Designing an antibody Fv against ferredoxin:thioredoxin reductase

This site on bacterial ferredoxin:thioredoxin reductase poses a problem of mixed chemistry. Its helical part carries acidic and basic side chains close together, while its loops intersperse aspartates with prolines, phenylalanines and leucines. A binder has to cover nonpolar surface while compensating any polar groups it shields from water.

Target sequence: MTPEQLLDCLAKSAATKGYYLHADREHCLGTAESLLANKERYGYMCCPCRLACADKQQDSDIICPCVYRDDDIAEYGACFCSFYVSGEHKDDPDFFPDVEERRDPSRGL

Starting Fv: VH: QVQLQESGPGLVKPSQTLSLTCSFSGFRSFVRFHGIGWIRQPSGKGLEWLAHIYMSGLTLYNPSLKSRLTISKDTSKNQVSLKITSVTAADTAVYFCARMLIAYMNLDSWGQGTLVTVSS VL: DIQMTQSTSSLSASVGDRVTITCRASQSIGNDLNWYQQKPGKAVKLLIYWASKLESGVPSRFSGSGSGTDYTLTISSLQQEDFATYFCQQSPELHPTFGQGTKLEIK

Predicted complex (target, then binder):
């Protein structure tokens, strides 16, 4: 699977919830490449903005799309990695809000 | 363009605390999977990673030096600082800061380095 | 901790030569291997990441190969500007470790 093929799949899935991939194509391709690298490294698409602990069950909350995506988009307009955005920001390639970490700090060692 | 610049004291006496600052620019606002790390190189020797801090606040330290290291960031100033306590002559080195990407754990942009000498 | 070994500390070559530099990990690290070039008075430069991916702006005469424990950096036709020290690096356990370096010198 190429990064472009992954982006096509994720864009379709995101659209079912009214979400969009970020307008910066280079950022999206880099994120997709990072997800594919994590899939090869760990066997699952762990969030490239967080450190995987190499245990799928312990990392289940940060498998992309992570469990925090909905709340982050609702509060900030973008997910933690700025990979998914709300429709309000779908055409803004410079939209990179400072998204606060929602993950319990006791996870992800 | 991502740019990094080290600043340090040049000369430090044994037993003192060495303080280093990395000033950086050119990061895009989406820097969550970017970090700033410190690497040192004694004269004629290899590279030794010391610590890094990600824009998320996550910190990691070289386990063999962890008790002597503190890394911190000031995002309003685009600065990362490293402190090394109780220095000895073994801490004499060129100190580099560099940007690290989490996904590949690669150091894709480096500063020019600053020499720190520990001498009486 | 994973040890990275560059068995050759110094290597002499001429402009136009094909040069290989090797790096060995003490255990399997998959594709989590990066290569760097260091020249005196210049910033360290990333050349190769993910074992074989060429960093943007790096000449195509540089290539990386290998997986598991044994990795190779190849310069297909050595240029004057390629005389430098080369380091491998890995971080699959979230802290970078470097090989000791291979100095490539003009013959």

Every structure and binding outcome here is computed, and none has been measured. Binder residues are labelled VH or VL, unlabelled residues belong to the target, and numbering runs sequentially along each chain. Each variant is made from the best design so far, called the incumbent.

1. This variant has threonine in place of VH Arg28, leucine in place of VH Arg32 and asparagine in place of VL Lys53. In CDR-H1, VH Arg28 has no steady contact, whereas VH Arg32 rests against Cys49 and Phe80, forms a salt bridge with Asp98 and hydrogen-bonds to the Val99 backbone. VL Lys53, in CDR-L2, pairs with Glu33. Predicted binding is weaker than that of the incumbent, which stays. VH Leu32 keeps only Phe80, the other new residues make no lasting contact, and VH Ser29 leaves Phe96. The lost polar interactions are a plausible cause, but no single substitution can be blamed.

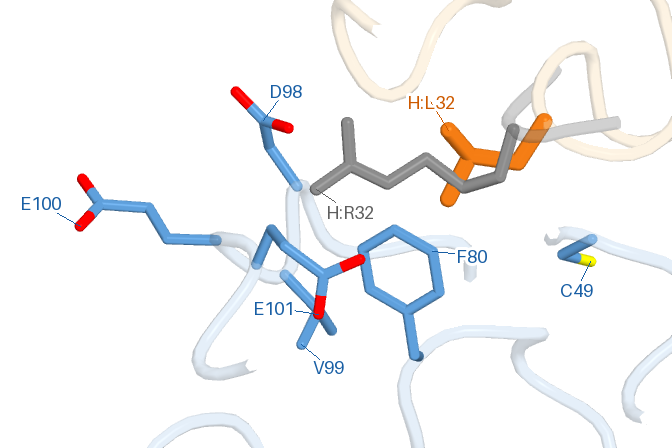
Leucine in place of VH Arg32 near Cys49, Phe80, Asp98 and Val99, with the old side chain gray, the new one orange and target residues blue. In every panel, a dashed line is a polar contact in that particular model; the text counts only contacts that most of the models share.

2. Tryptophan goes in place of VH Ala103, a CDR-H3 residue that touches Ser34 and hydrogen-bonds through its backbone to Arg41. In the prediction this seems to hurt binding, so alanine stays. The tryptophan keeps those interactions and reaches Pro48, while VH Ile102 gains Cys49 and Arg50. The contacts do not explain the loss, though so large a ring may be hard to accommodate here.

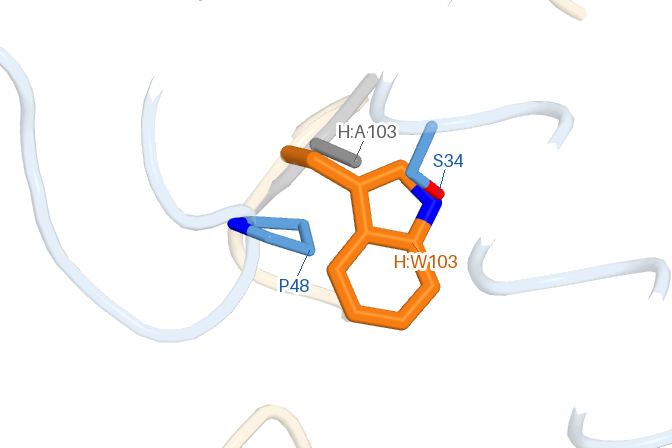
Tryptophan in place of VH Ala103, with Ser34 and Pro48.

3. Asparagine goes in place of VL Tyr49, a framework residue that only grazes Glu33. Grafting it onto the incumbent leaves the modelled grip about the same, and it is not adopted. The asparagine has no stable partner, and both VH Tyr104 and VL Lys53 lose Glu33. Meanwhile VH Leu60 meets Leu51 and VH Ile102 meets Cys49. Either the new packing offsets the loss, or the interactions with Glu33 contribute little.

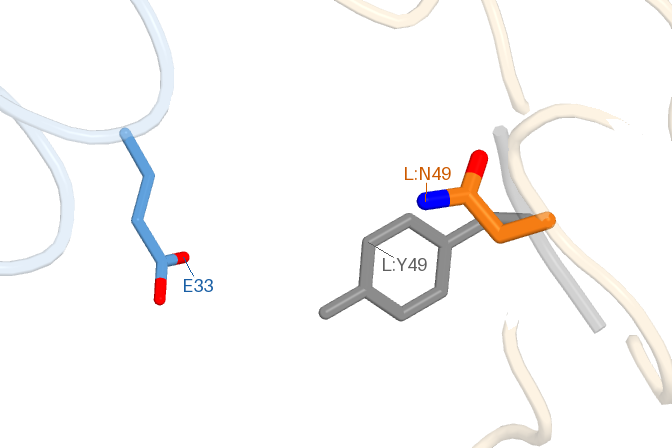
Asparagine in place of VL Tyr49, with Glu33.

4. Consider asparagine in place of VH Val31, a CDR-H1 residue with no consistent target contact. The variant is predicted to gain affinity and becomes the incumbent. The asparagine does not engage the target either, although VH Leu60 picks up Leu51 and VH Ile102 picks up Cys49. The benefit is presumably indirect, perhaps because asparagine allows backbone shapes that the branched valine resists.

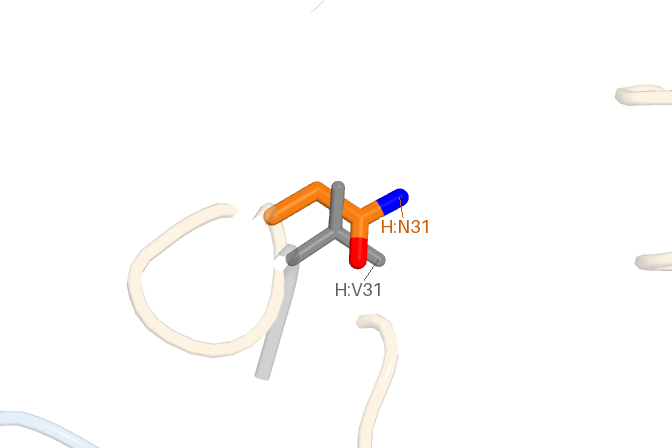
Asparagine in place of VH Val31, with no target residue near enough to be drawn.

5. Tyrosine goes in place of VH Ile102, which now lies against Cys49 from CDR-H3. What this does, basically, is leave predicted binding as it was, so isoleucine stays. The tyrosine contacts Ser34, Asn38 and Pro48, hydrogen-bonding to Asn38, and the Fv shifts on the target. VH Arg32 trades Phe80, Asp98 and Val99 for hydrogen bonds to Ser82 and the Pro97 backbone, while VH Ser56 reaches Cys49. The gains and losses appear to cancel.

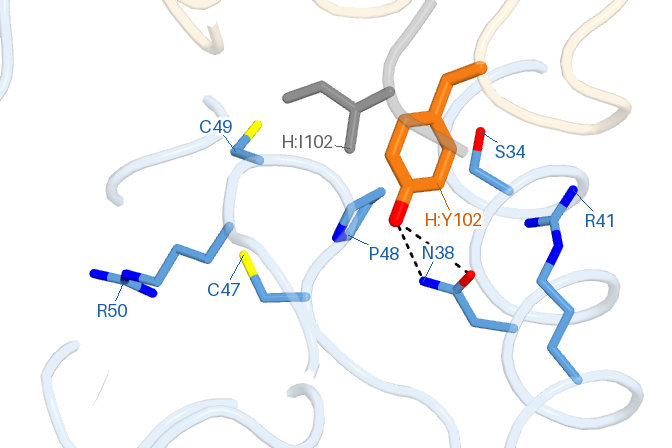
Tyrosine in place of VH Ile102, with Ser34, Asn38, Pro48 and Cys49.

6. Lysine goes in place of VH Arg32, whose partners are Cys49, Phe80, Asp98 and the Val99 backbone. Computed binding is stronger than that of the incumbent, and the lysine is carried forward. It gives up the Asp98 salt bridge but keeps the packing and hydrogen-bonds to the backbones of both Phe80 and Val99. Its compact ammonium group may fit among backbone carbonyls better than arginine's broad, flat guanidinium.

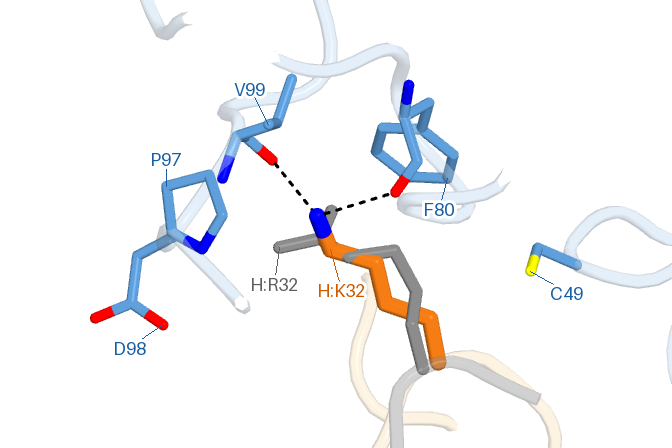
Lysine in place of VH Arg32, with Cys49, Phe80, Asp98 and Val99.

7. This variant has arginine in place of VH Ala103, asparagine in place of VH Tyr104 and tryptophan in place of VL Asp32. The alanine meets Ser34 and Arg41, the neighbouring tyrosine covers Glu33 and Ala37, and the CDR-L1 aspartate forms a salt bridge with Arg41. The combination seems to hurt predicted binding greatly and is dropped. VH Arg103 touches Gly30 and Ser34 but lacks the backbone bond to Arg41, VH Asn104 disengages, and VL Trp32 lies against Arg41 without balancing its charge. The pose shifts, breaking contacts with Phe80, Leu51 and Glu40, although new ones form, including a salt bridge from VL Glu93 to Arg41. Disruption along the helix probably matters, but the substitutions cannot be judged separately.

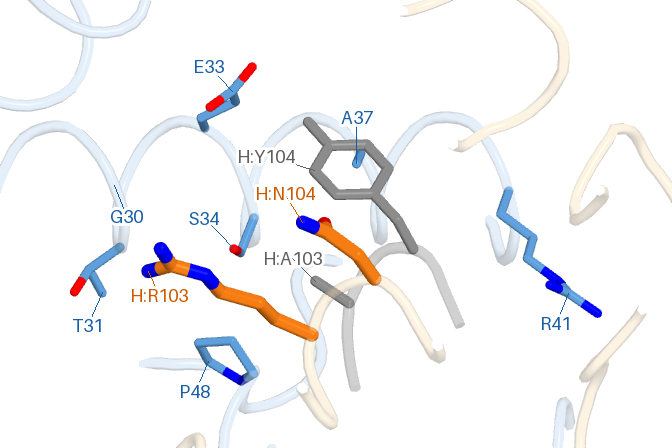
Arginine in place of VH Ala103 and asparagine in place of VH Tyr104, with Gly30, Glu33, Ser34, Ala37 and Arg41.

8. Leucine goes in place of VL Trp50, whose ring extends from CDR-L2 across Ala37, Glu40 and Arg41. The variant is expected to lose affinity, and tryptophan stays. Leucine only brushes Arg41. Being hydrophobic is apparently not enough here: a broad ring can cover the alanine and the carbon stems of its charged neighbours, which a smaller side chain struggles to span.

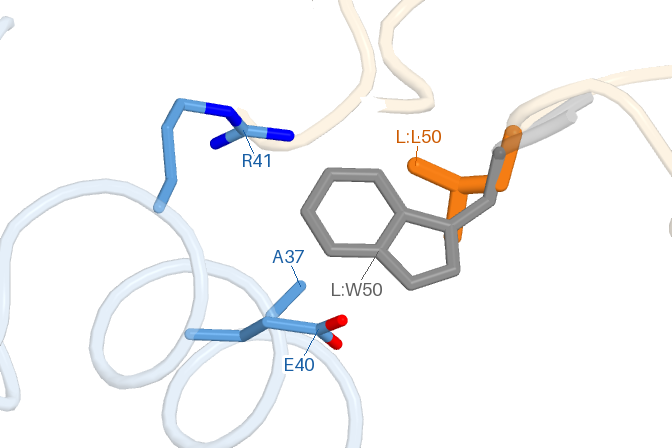
Leucine in place of VL Trp50, with Ala37, Glu40 and Arg41.

9. Take tryptophan in place of VH Tyr54, a CDR-H2 residue resting on Leu51. This essentially leaves computed binding as it was, and the incumbent stands. The tryptophan makes only glancing contact with Leu51, while VH Ile102 gains Arg50. The larger ring seems to find no extra surface to use, and the small changes may balance.

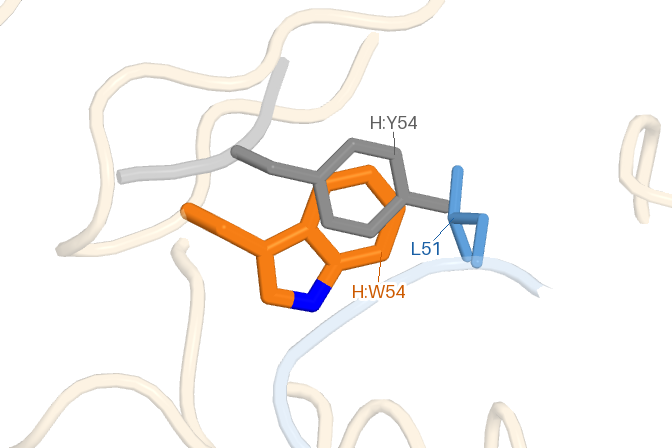
Tryptophan in place of VH Tyr54, with Leu51.

10. This variant has methionine in place of VH Lys32, aspartate in place of VH Leu58 and glutamate in place of VL Trp50. The lysine engages Cys49, Phe80 and Val99, the CDR-H2 leucine touches Leu51, and the tryptophan spans Ala37, Glu40 and Arg41. Predicted binding is far weaker than that of the incumbent, which is retained. No reliable bound arrangement emerges, so new contacts cannot be assigned. On chemical grounds, methionine cannot donate lysine's hydrogen bonds, aspartate is a poor partner for Leu51, and glutamate could repel Glu40. Any of these may contribute.

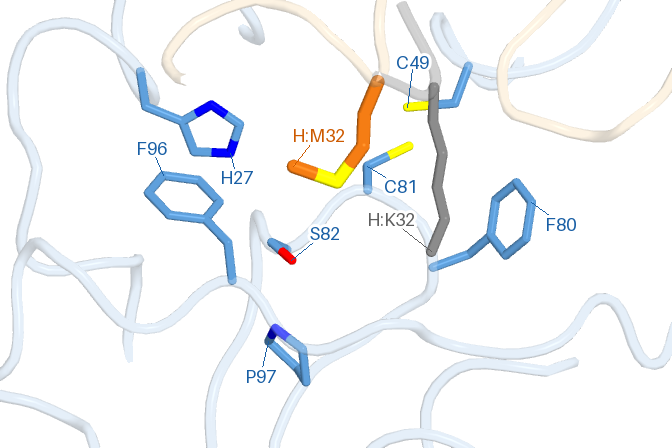
Methionine in place of VH Lys32, with His27, Cys49, Phe80 and Phe96.

11. Asparagine goes in place of VL Asp32, which sits against Arg41 and pairs with its charge. Grafting it onto the incumbent greatly loosens the modelled grip, so aspartate stays. The asparagine hydrogen-bonds to Arg41, as does the backbone of VL Ser91, while VL Trp50 gains a hydrogen bond to Glu40 and loses Ala37. Because aspartate and asparagine are nearly the same size, the likely cause is the missing negative charge, for which neutral hydrogen bonds seem a poor replacement.

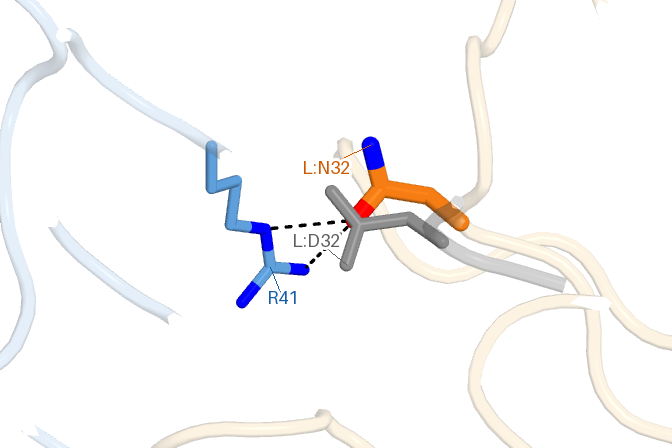
Asparagine in place of VL Asp32, with Arg41.

12. This variant has lysine in place of VH Phe30, leucine in place of VH Phe33 and arginine in place of VL Lys53. In the incumbent's CDR-H1, VH Phe30 has no steady partner and VH Phe33 contacts His27, Pro48, Cys49 and Cys81. VL Lys53 pairs with Glu33. The combination seems to help predicted binding and becomes the incumbent. VH Lys30 lies against Asp98, VH Leu33 fits among His27, Thr31, Pro48 and Cys49, and VL Arg53 preserves the salt bridge. Nearby, VH Arg28 gains a hydrogen bond to the Pro93 backbone and VH Asn31 engages His27 and Phe96, though VH Ile102 loses Cys49. CDR-H1 may be better seated as a whole, but the credit belongs to the set.

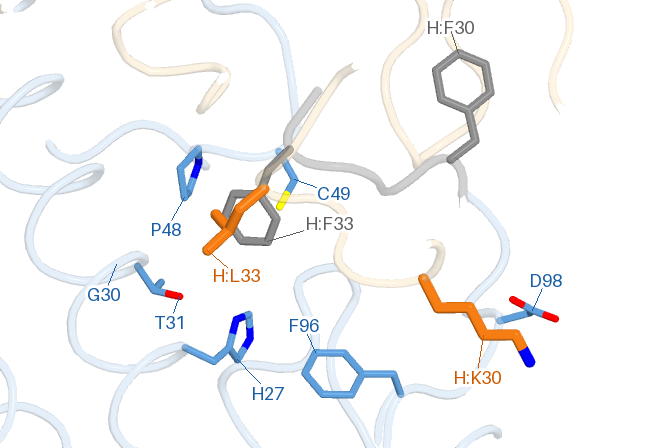
Leucine in place of VH Phe33 and lysine in place of VH Phe30, with His27, Thr31, Pro48, Cys49 and Asp98.

13. Leucine goes in place of VH Ile102, which now only skims Pro48. The variant is predicted to keep roughly the incumbent's affinity and is not carried forward. The leucine reaches Cys49, and VH Ser56 meets Phe80. Since tyrosine also makes little difference here, this position seems tolerant of changes in shape.

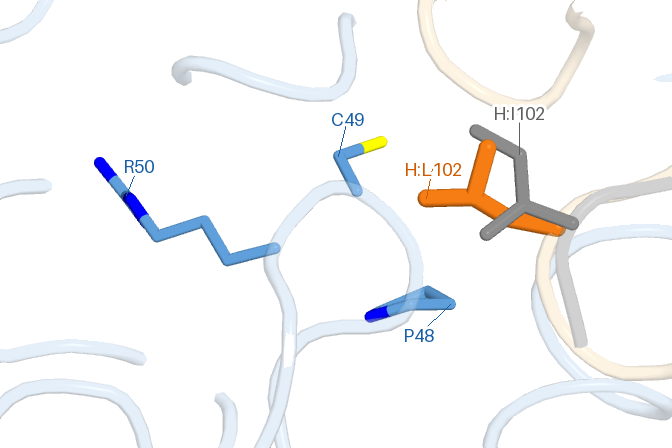
Leucine in place of VH Ile102, with Pro48, Cys49 and Arg50.

14. This variant has serine in place of VH Arg28, proline in place of VH Ile36 and glycine in place of VH Met55. The arginine now forms salt bridges with Asp24 and Asp94, bonds to the Pro93 backbone and leans on Phe96. The isoleucine in CDR-H1 and the methionine in CDR-H2 have no regular target contact. What these substitutions do is sharply reduce predicted binding, and they are discarded. VH Ser28 retains only Phe96, and the other positions remain unengaged. Losing the arginine's polar interactions may be costly, but proline restricts a backbone and glycine loosens it, so altered loop structure could also be responsible.

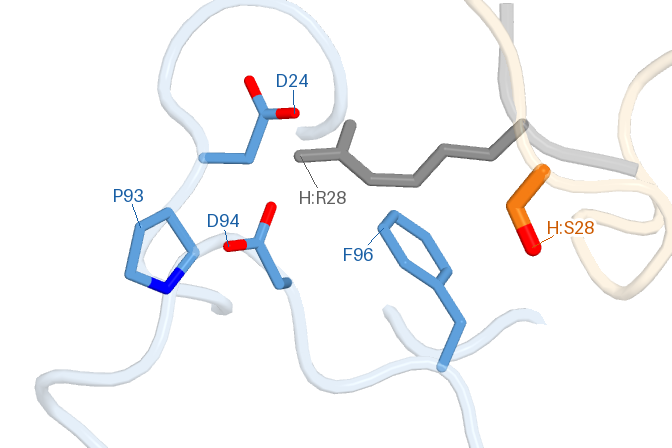
Serine in place of VH Arg28, with Asp24, Pro93, Asp94 and Phe96.

15. Arginine goes in place of VH Lys32, which touches Cys49 and Phe80 and bonds to the Phe80 and Val99 backbones. Computed binding is weaker than that of the incumbent, so lysine stays. Arginine makes the same contacts, and VH Leu33 adds Gly30, so contacts alone do not account for the result. It does agree with variant 6: the predictions prefer lysine in both versions of this loop.

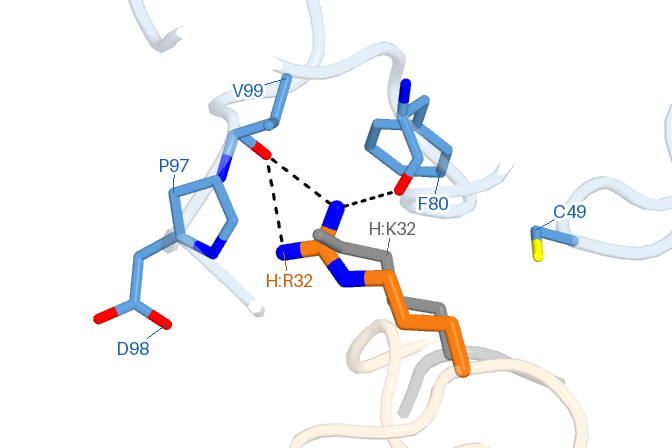
Arginine in place of VH Lys32, with Cys49, Phe80 and Val99.

16. Serine goes in place of VH Asn31, which hydrogen-bonds to His27 and rests on Phe96. This seems to hurt modelled binding, and asparagine is kept. Serine scarcely reaches either partner. VH Leu33 exchanges Cys49 for Gly30, VH Tyr54 loses Leu51, and VH Ile102 settles against Pro48. Although polar, serine is probably too short to do the same job.

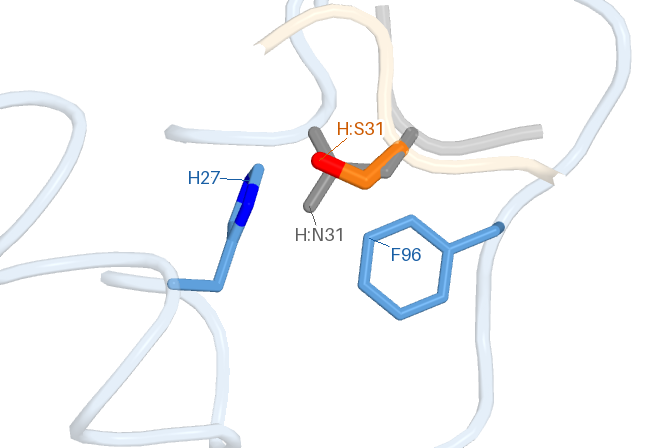
Serine in place of VH Asn31, with His27 and Phe96.

17. Phenylalanine goes in place of VH Asn31, the same partner of His27 and Phe96. Grafting it onto the incumbent loosens the predicted grip, and asparagine again stays. The ring finds no stable contact, and VH Arg28 loses Pro93, Asp94 and Phe96, while VH Ser29 moves onto Phe96. A bulky nonpolar side chain appears both to forfeit the hydrogen bond and to unsettle its neighbours.

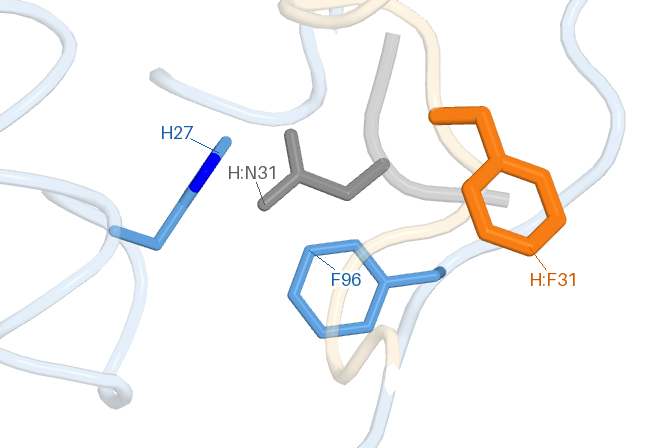
Phenylalanine in place of VH Asn31, with His27 and Phe96.

The best design overall is variant 12, which has a confidently modelled interface and is predicted to bind far better than the starting Fv. It differs from the start by VH Lys30, VH Asn31, VH Lys32, VH Leu33 and VL Arg53.

Final Fv: VH: QVQLQESGPGLVKPSQTLSLTCSFSGFRSKNKLHGIGWIRQPSGKGLEWLAHIYMSGLTLYNPSLKSRLTISKDTSKNQVSLKITSVTAADTAVYFCARMLIAYMNLDSWGQGTLVTVSS VL: DIQMTQSTSSLSASVGDRVTITCRASQSIGNDLNWYQQKPGKAVKLLIYWASRLESGVPSRFSGSGSGTDYTLTISSLQQEDFATYFCQQSPELHPTFGQGTKLEIK

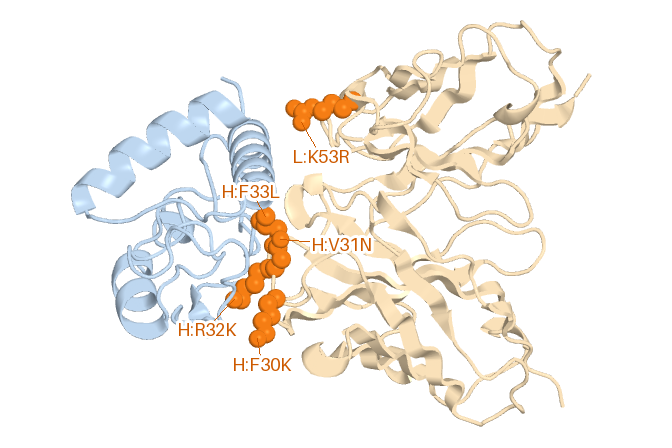
The whole final complex, with the target pale blue, the binder pale orange and side chains that differ from the start shown as orange spheres.

Along the target's helix, the predictions favor a negative charge at VL 32 to meet Arg41 and a broad aromatic ring at VL 50 to cover Ala37, Glu40 and Arg41. They also prefer alanine to tryptophan at VH 103, beside Ser34. In CDR-H1 they favor lysine at VH 32, bonding to the Phe80 and Val99 backbones, and asparagine at VH 31, meeting His27 and Phe96. Single substitutions support each of these preferences.

Other features are supported only in combination: arginine at VH 28 toward Asp24 and Asp94, lysine at VH 30 beside Asp98, leucines at VH 33 and VH 58 over Pro48, Cys49 and Leu51, and tyrosine at VH 104 and arginine at VL 53 near Glu33. VH 54, VH 102 and VL 49 tolerate the replacements tried without clear predicted benefit. The predictions argue against neutralizing VL Asp32, shrinking VL Trp50, or adding bulk at VH 31, VH 32 or VH 103, and they suggest caution with proline or glycine in the VH loops, even at positions that do not touch the target.